The target was a site-specific integrase from Actinomycetes.

Target sequence: MDLFFVSRARVQDRPELYGGVGEEAVRRLDFRALPDRLPVIVDSVMRPVEPACTWFRHLAYMGRDPEDTLRHYAYIVLRLMEFLIERGRELVTATESDLVAYRRSRTELQDKPVGGSAWDREASVINTLFDWLVGQQFRRVSPLRMVGTRIKRCMALWVK

Starting minibinder sequence: MEIKFKESFSEELKEIVKIKYNLQEKFGDDPEIKKIIEKSMNAIFEEAEKSSDDDPSDSVEYIFYVMFEYVFQYLDKNLEK

In silico complex, binder last:
Amino acid sequence: MDLFFVSRARVQDRPELYGGVGEEAVRRLDFRALPDRLPVIVDSVMRPVEPACTWFRHLAYMGRDPEDTLRHYAYIVLRLMEFLIERGRELVTATESDLVAYRRSRTELQDKPVGGSAWDREASVINTLFDWLVGQQFRRVSPLRMVGTRIKRCMALWVK
Amino acid sequence: MEIKFKESFSEELKEIVKIKYNLQEKFGDDPEIKKIIEKSMNAIFEEAEKSSDDDPSDSVEYIFYVMFEYVFQYLDKNLEK
Repeated sequence: MDLFFVSRARVQDRPELYGGVGEEAVRRLDFRALPDRLPVIVDSVMRPVEPACTWFRHLAYMGRDPEDTLRHYAYIVLRLMEFLIERGRELVTATESDLVAYRRSRTELQDKPVGGSAWDREASVINTLFDWLVGQQFRRVSPLRMVGTRIKRCMALWVK
Repeated sequence: MEIKFKESFSEELKEIVKIKYNLQEKFGDDPEIKKIIEKSMNAIFEEAEKSSDDDPSDSVEYIFYVMFEYVFQYLDKNLEK
């Protein structure tokens, strides 16, 4: 999977790539208003990976800053999805066991382990993603909520 | 060069096809850019065929911008000013 950021300005500023006919075409295509710097994750055949791309668009529509916040979230989601794929899982099928394994890989097993406060921020983003997936009915329950009713206790397996 | 469209193409898809031909005219002998364009256009046409059922313009817009990002990354690596 690859992560890109929409660069409407770069396309519009490079008319030499598409000539006069293409220049007008580029201006017309801008009418759909994908925000500049919107994160896009694509698979090996250049298709947007869902539901992640829809979540980024939702966050941008709700006013999250594409430059800082969405960029940070996009790398978190990419790393999580790459880990889940290696386990034969997706965001919609991920289990509590998968997320516990992911935390361990991030904070203990990888070459440069993530520190506690950095992991807390990452885990907060992941929890927000799974809450959104439940709210949009991509899955029935959050894998974090299946551990118990206490979010901090569940987050203690991957956050403090 | 005259650009011909299938009658079923949306206005959005027609504009994308114009841009594709301009890129091919400019860089058409580069095998890496040819691969990028072919892969992206295959994905765009597949999403456009789904257009009657969903909001396919979002997926097509994503793939369009990703095609350019691959082209930009390639040109930045392999061309000097």

All structures and mutational effects described here were computed, and none was measured by experiment.

## Trial 1: Glu61Met

The binder mutation Glu61Met was examined, and predicted binding was essentially unaffected. Glu61, in helix 3, had rested against the target's Arg32 and Leu34 and formed a salt bridge with Arg32. Uncharged methionine only grazed them. Binder Asp76 meanwhile gained a salt bridge with target Arg14, which may have offset the loss. The starting design was kept.

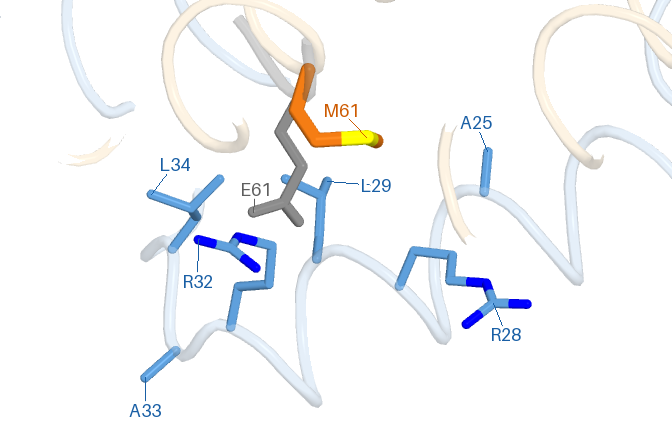
Glu61Met near target Arg32 and Leu34, with the old side chain in gray, the new one in orange and target residues in blue. These views use one predicted model apiece and draw its polar contacts as dashes; a bond that most other predictions lack is treated as absent in the text.

## Trial 2: Asn22His

When Asn22His was tested, it came out about level with the starting design in predicted affinity. Asn22, in helix 1, had touched target Tyr18 and hydrogen-bonded to its backbone. Histidine kept the contact but bonded to the backbone of neighboring Gly19, apparently an even exchange. The mutation was not retained.

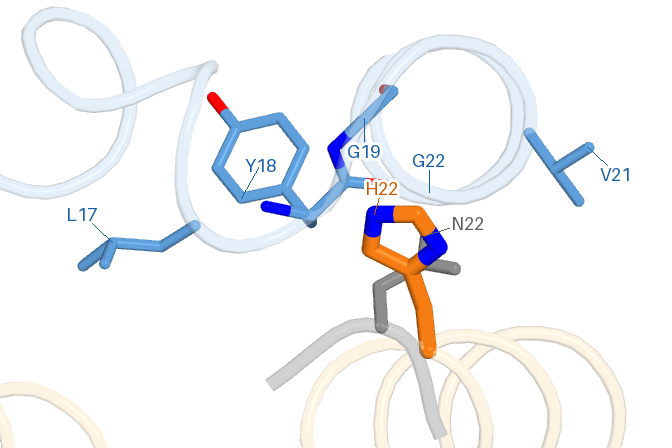
Asn22His with target Tyr18 and Gly19.

## Trial 3: Phe64Gln

Against the starting design, the Phe64Gln variant lost on predicted affinity. Phe64, in helix 3, had lain against target Leu29. With glutamine, the complex could not be modelled reliably, so its new contacts were unknown. A polar amide was probably a poor substitute for a ring that covered hydrophobic surface, and phenylalanine stayed.

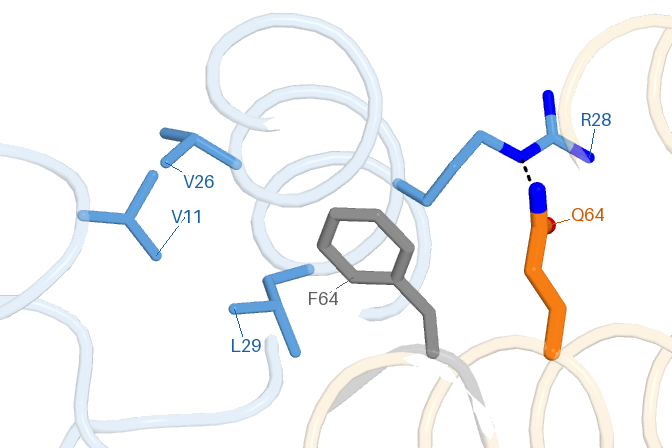
Phe64Gln with target Val11, Val26 and Leu29.

## Trial 4: Leu75Phe

Incorporating Leu75Phe did not appreciably alter predicted affinity. Leu75, late in helix 3, had only brushed target Arg14, whereas the larger phenylalanine reached target Leu17. Binder Lys26, however, lost its packing against target Glu16. The added hydrophobic contact brought no evident net benefit, and the mutation was set aside.

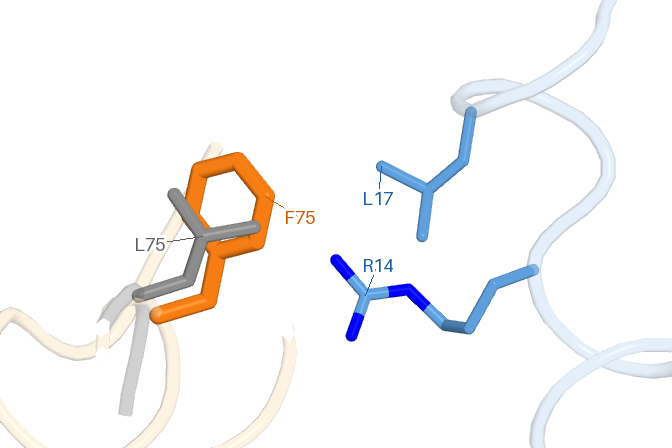
Leu75Phe with target Arg14 and Leu17.

## Trial 5: Glu15Met

Glu15Met was examined next, and modelled binding was little changed. In helix 1, Glu15 had touched target Ala25 and paired with target Arg28. Methionine preserved the Ala25 contact but could not form the salt bridge, which suggested that this charge pair contributed little. The starting design remained the best so far.

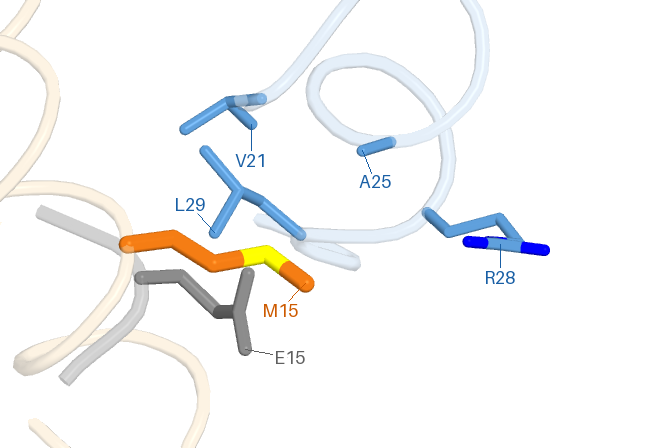
Glu15Met with target Ala25 and Arg28.

## Trial 6: Lys20Met

When tested, Lys20Met came out ahead of the starting design in predicted affinity. Neither residue at this helix 1 position touched the target consistently, so direct contacts did not explain the gain. Elsewhere, binder Glu61 gave up packing against target Arg32, reached Ala33 and hydrogen-bonded to the Leu34 backbone, while binder Glu69 bonded to target Ser7. Methionine may have acted indirectly, through the packing of the binder's own helices. This variant became the best design so far.

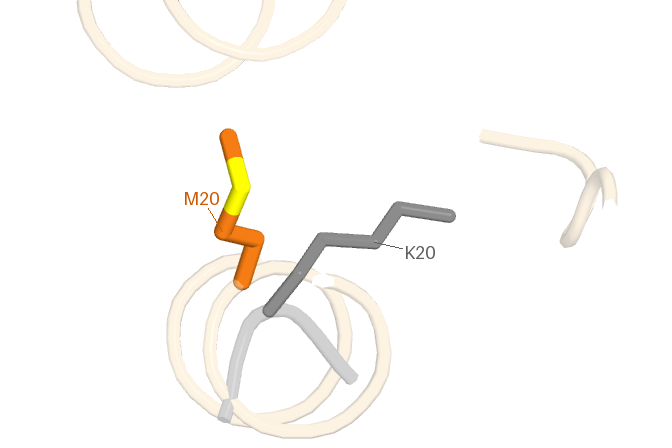
Lys20Met, with no target residue close enough to be drawn.

## Trial 7: Glu12Lys

Against the best design so far, the Glu12Lys variant lost on predicted affinity. Glu12, in helix 1, had formed a salt bridge with target Arg32. Lysine lay against target Phe31 instead, and the binder settled in a different position, with its Ile19 leaving target Tyr18 and Gly22. Reversing the charge probably removed an attraction that had helped locate the helix. Glutamate was kept.

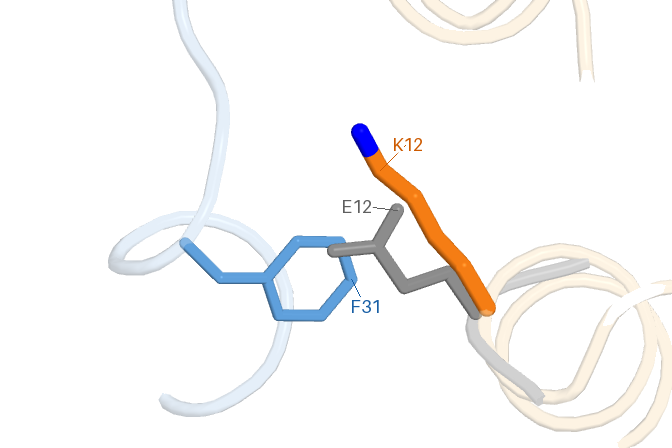
Glu12Lys with target Phe31, the old binder superimposed on the new pose.

## Trial 8: Tyr62Phe

Incorporating Tyr62Phe reduced predicted affinity. Tyr62, in helix 3, had nestled among the target's Leu34, Val40, Pro48 and Cys53 and hydrogen-bonded to the Cys53 backbone. Phenylalanine kept the packing and added target Leu38, but it lacked the hydroxyl group needed for the bond. The site therefore seemed to favor a ring with a polar tip, and the mutation was discarded.

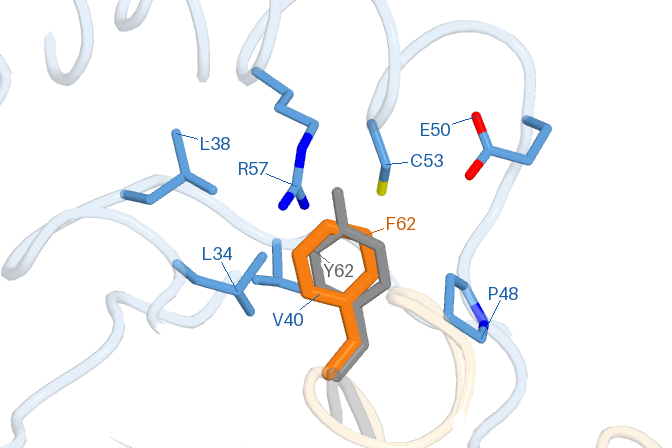
Tyr62Phe with target Leu34, Val40, Pro48 and Cys53.

## Trial 9: Leu23Gly, Phe27Leu and Phe68Leu

Leu23Gly, Phe27Leu and Phe68Leu were examined together, and predicted binding was diminished. All three original residues, at positions 23 and 27 in helix 1 and 68 in helix 3, had converged on target Leu17. Gly23 made no lasting contact, Leu27 scarcely reached Leu17, and Leu68 kept target Val11 but exchanged Leu17 for Tyr18. Uncovering Leu17 was a plausible cause, although glycine also tends to destabilize helices. No single mutation could be blamed, and none was retained.

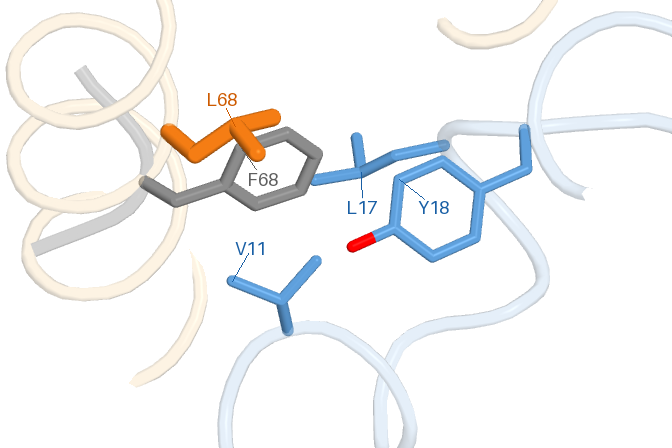
Phe68Leu with target Val11, Leu17 and Tyr18.

## Trial 10: Val66Ala

When Val66Ala was tested, it came out ahead of the best design so far in predicted affinity. Val66, in helix 3, had pressed against the target's Phe4, Val40, Val42 and Met46, which alanine touched only lightly. In helix 2, however, binder Ile36 gained contact with target Met46, and binder Lys39 with target Val45. The smaller residue may have let that helix approach more closely, and alanine also suits a helix better than β-branched valine. The mutation was carried forward.

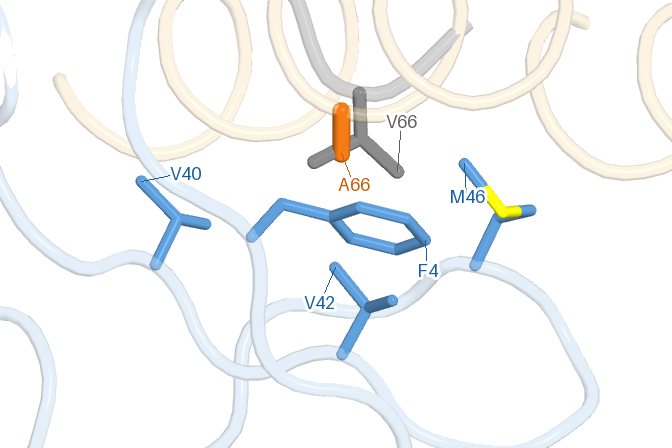
Val66Ala with target Phe4, Val40, Val42 and Met46.

## Trial 11: Asn22Ser, Asp58Ile and Tyr65Thr

Against the best design so far, the variant combining Asn22Ser, Asp58Ile and Tyr65Thr won on predicted affinity. Ser22 hydrogen-bonded to the backbone of target Gly22, whereas Asn22 had by then bonded to that of Leu17. In helix 3, Ile58 gave up the aspartate's salt bridge with target Arg57 but still lay against that residue and also reached Ala33. Tyr65 had spanned the target's Val6, Arg8, Val11 and Leu34, while the compact Thr65 met Val6 and Val40.

Less bulk at position 65 and more hydrophobic surface at 58 may have improved the fit, but the contributions could not be separated. All three mutations were carried forward.

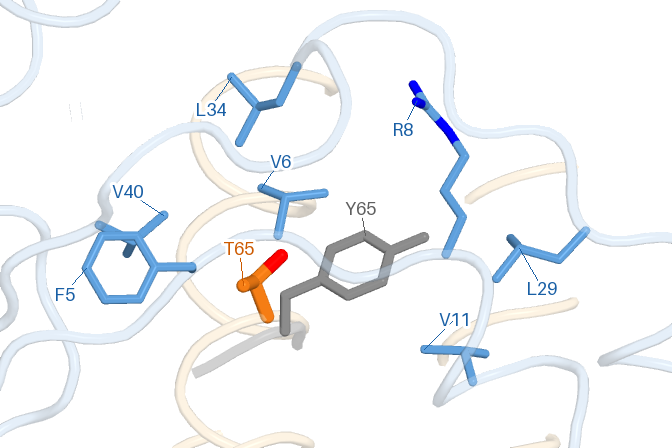
Tyr65Thr with target Val6, Arg8, Val11, Leu34 and Val40.

## Trial 12: Phe27Leu

Incorporating Phe27Leu on its own reduced predicted affinity. Phe27 had covered target Leu17, whereas leucine touched Tyr18 instead. The binder moved on the target, separating binder Ile16 from target Leu29 and binder Glu15 from its salt-bridge partner, target Arg28. As in trial 9, leucine seemed too short to replace the ring against Leu17. Phenylalanine was kept.

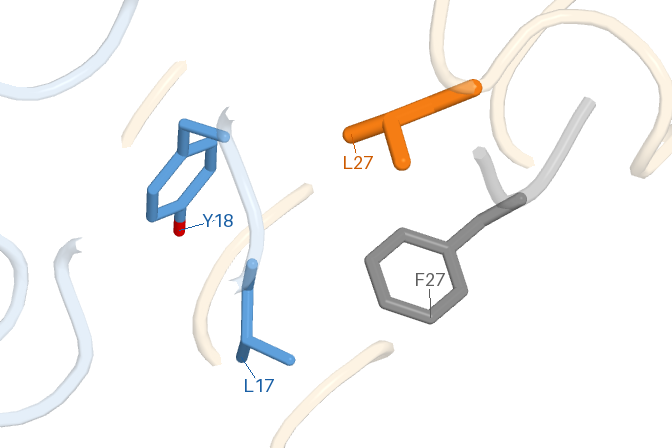
Phe27Leu with target Leu17 and Tyr18.

## Trial 13: Lys39Thr

Lys39Thr was examined, and computed binding was largely unaffected. Lys39, in helix 2, had hydrogen-bonded to the backbone of target Ser44. The shorter threonine lost this bond but rested against Val45 and Met46 in the same target loop. Polar and nonpolar contacts seemed about equally useful here, and the mutation was not adopted.

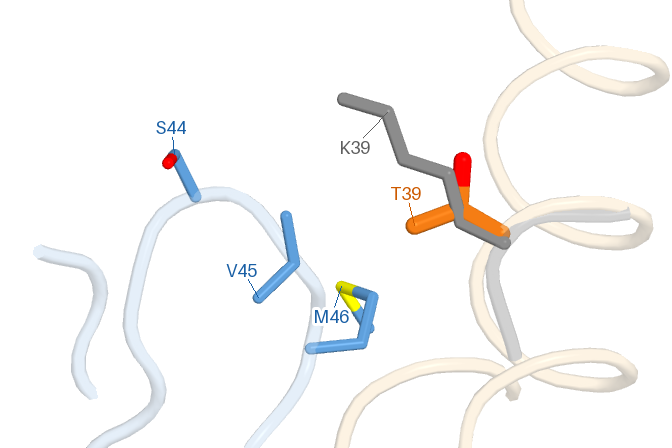
Lys39Thr with target Ser44, Val45 and Met46.

## Trial 14: Glu46Lys

When tested, Glu46Lys came out about level with the best design so far in predicted affinity. Glu46, in helix 2, had formed a salt bridge with target Arg47, and lysine put a positive charge beside that arginine. The tolerance suggested flexible side chains whose charges were screened by water. Glutamate stayed in place.

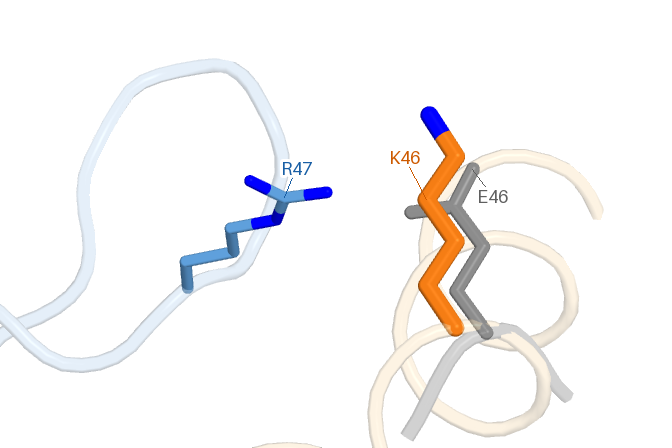
Glu46Lys with target Arg47.

## Trial 15: Tyr70Lys

Against the best design so far, the Tyr70Lys variant lost on predicted affinity. Tyr70, in helix 3, had lain against target Phe4. Lysine kept that contact, reached target Met46 and formed a salt bridge with target Asp2. However, the binder was displaced, and its Glu15 and Lys18 lost packing against the target. The aromatic ring probably seated the binder better than a flexible, charged chain, and tyrosine was retained.

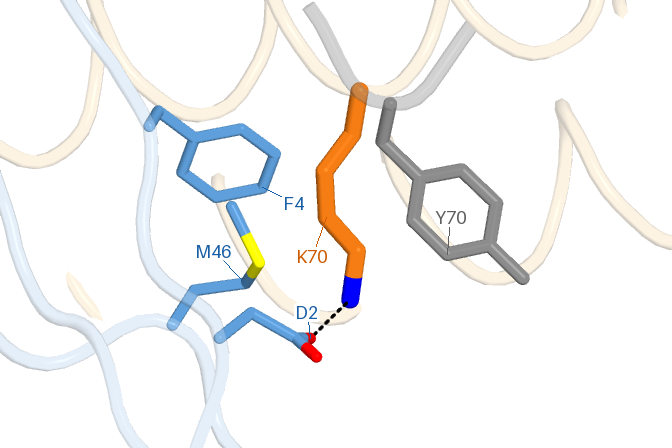
Tyr70Lys with target Asp2, Phe4 and Met46.

## Trial 16: Tyr62Phe

Incorporating Tyr62Phe, now in the design from trial 11, greatly reduced predicted affinity. In this background, Tyr62 had hydrogen-bonded to target Arg57 as well as to the Cys53 backbone. Phenylalanine preserved most of the hydrophobic packing but lost these bonds and all contact with Arg57. The hydroxyl's expanded role may explain why the penalty exceeded that in trial 8. The mutation was again discarded.

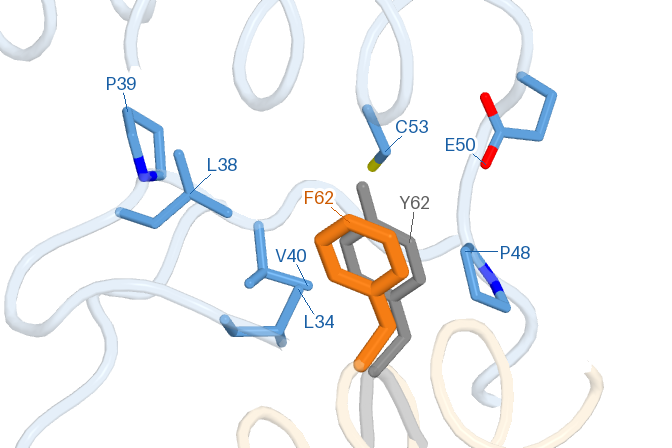
Tyr62Phe with target Leu34, Val40, Pro48 and Cys53.

## Trial 17: Leu23Met and Ser57Tyr

Leu23Met and Ser57Tyr were examined together, and predicted binding was enhanced. Leu23 had touched target Leu17 and Tyr18, while methionine touched only Tyr18. Early in helix 3, Ser57 had hardly reached target Ala33, but tyrosine lay against it. Binder Glu12 and Lys26 also gained packing against target Leu29 and Glu16, respectively. Better coverage of the Ala33 loop may have helped, although neither mutation was tested alone. Both were retained.

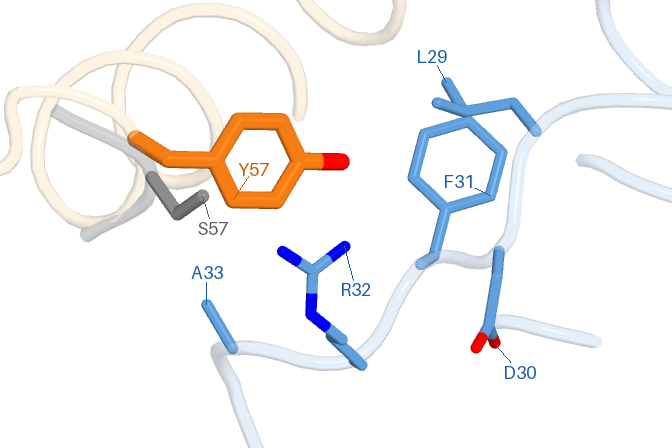
Ser57Tyr with target Phe31, Arg32 and Ala33.

## The resulting design

Trial 17 gave the best design overall. It carried Lys20Met, Asn22Ser, Leu23Met, Ser57Tyr, Asp58Ile, Tyr65Thr and Val66Ala. Its interface was modelled with confidence, and its predicted binding was far better than that of the starting design.

Final sequence: MEIKFKESFSEELKEIVKIMYSMQEKFGDDPEIKKIIEKSMNAIFEEAEKSSDDDPYISVEYIFTAMFEYVFQYLDKNLEK

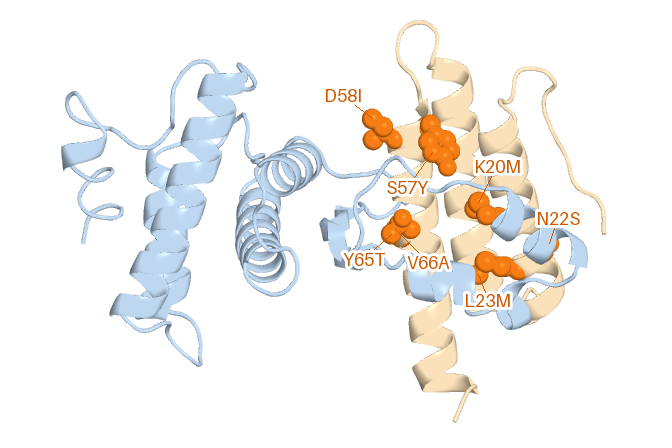
The final complex, with the target in pale blue, the binder in pale orange and side chains that differ from the start as orange spheres.

## What the target favored

The predictions favored aromatic side chains at several binder positions. The clearest was Tyr62, with its ring among the target's Leu34, Val40 and Pro48 and its hydroxyl bonded to Cys53 and Arg57. Binder Phe27 covered target Leu17, binder Tyr70 met target Phe4, and binder Phe64 finished against target Val11 and Phe31. An acidic residue was preferred at binder position 12, opposite target Arg32.

Larger was not always better, since alanine outperformed valine at binder position 66 in the models. Methionine was favored over lysine at position 20, away from the interface. Binder Ser22, Met23, Tyr57, Ile58 and Thr65 were supported only in combinations.

The predictions argued against removing the hydroxyl of binder Tyr62, replacing the rings at positions 27, 64 and 70 with the smaller or polar residues tried, and placing a positive charge at position 12. Salt bridges alone were a poor guide, since those at binder positions 15, 46 and 61 could each be removed with little predicted effect.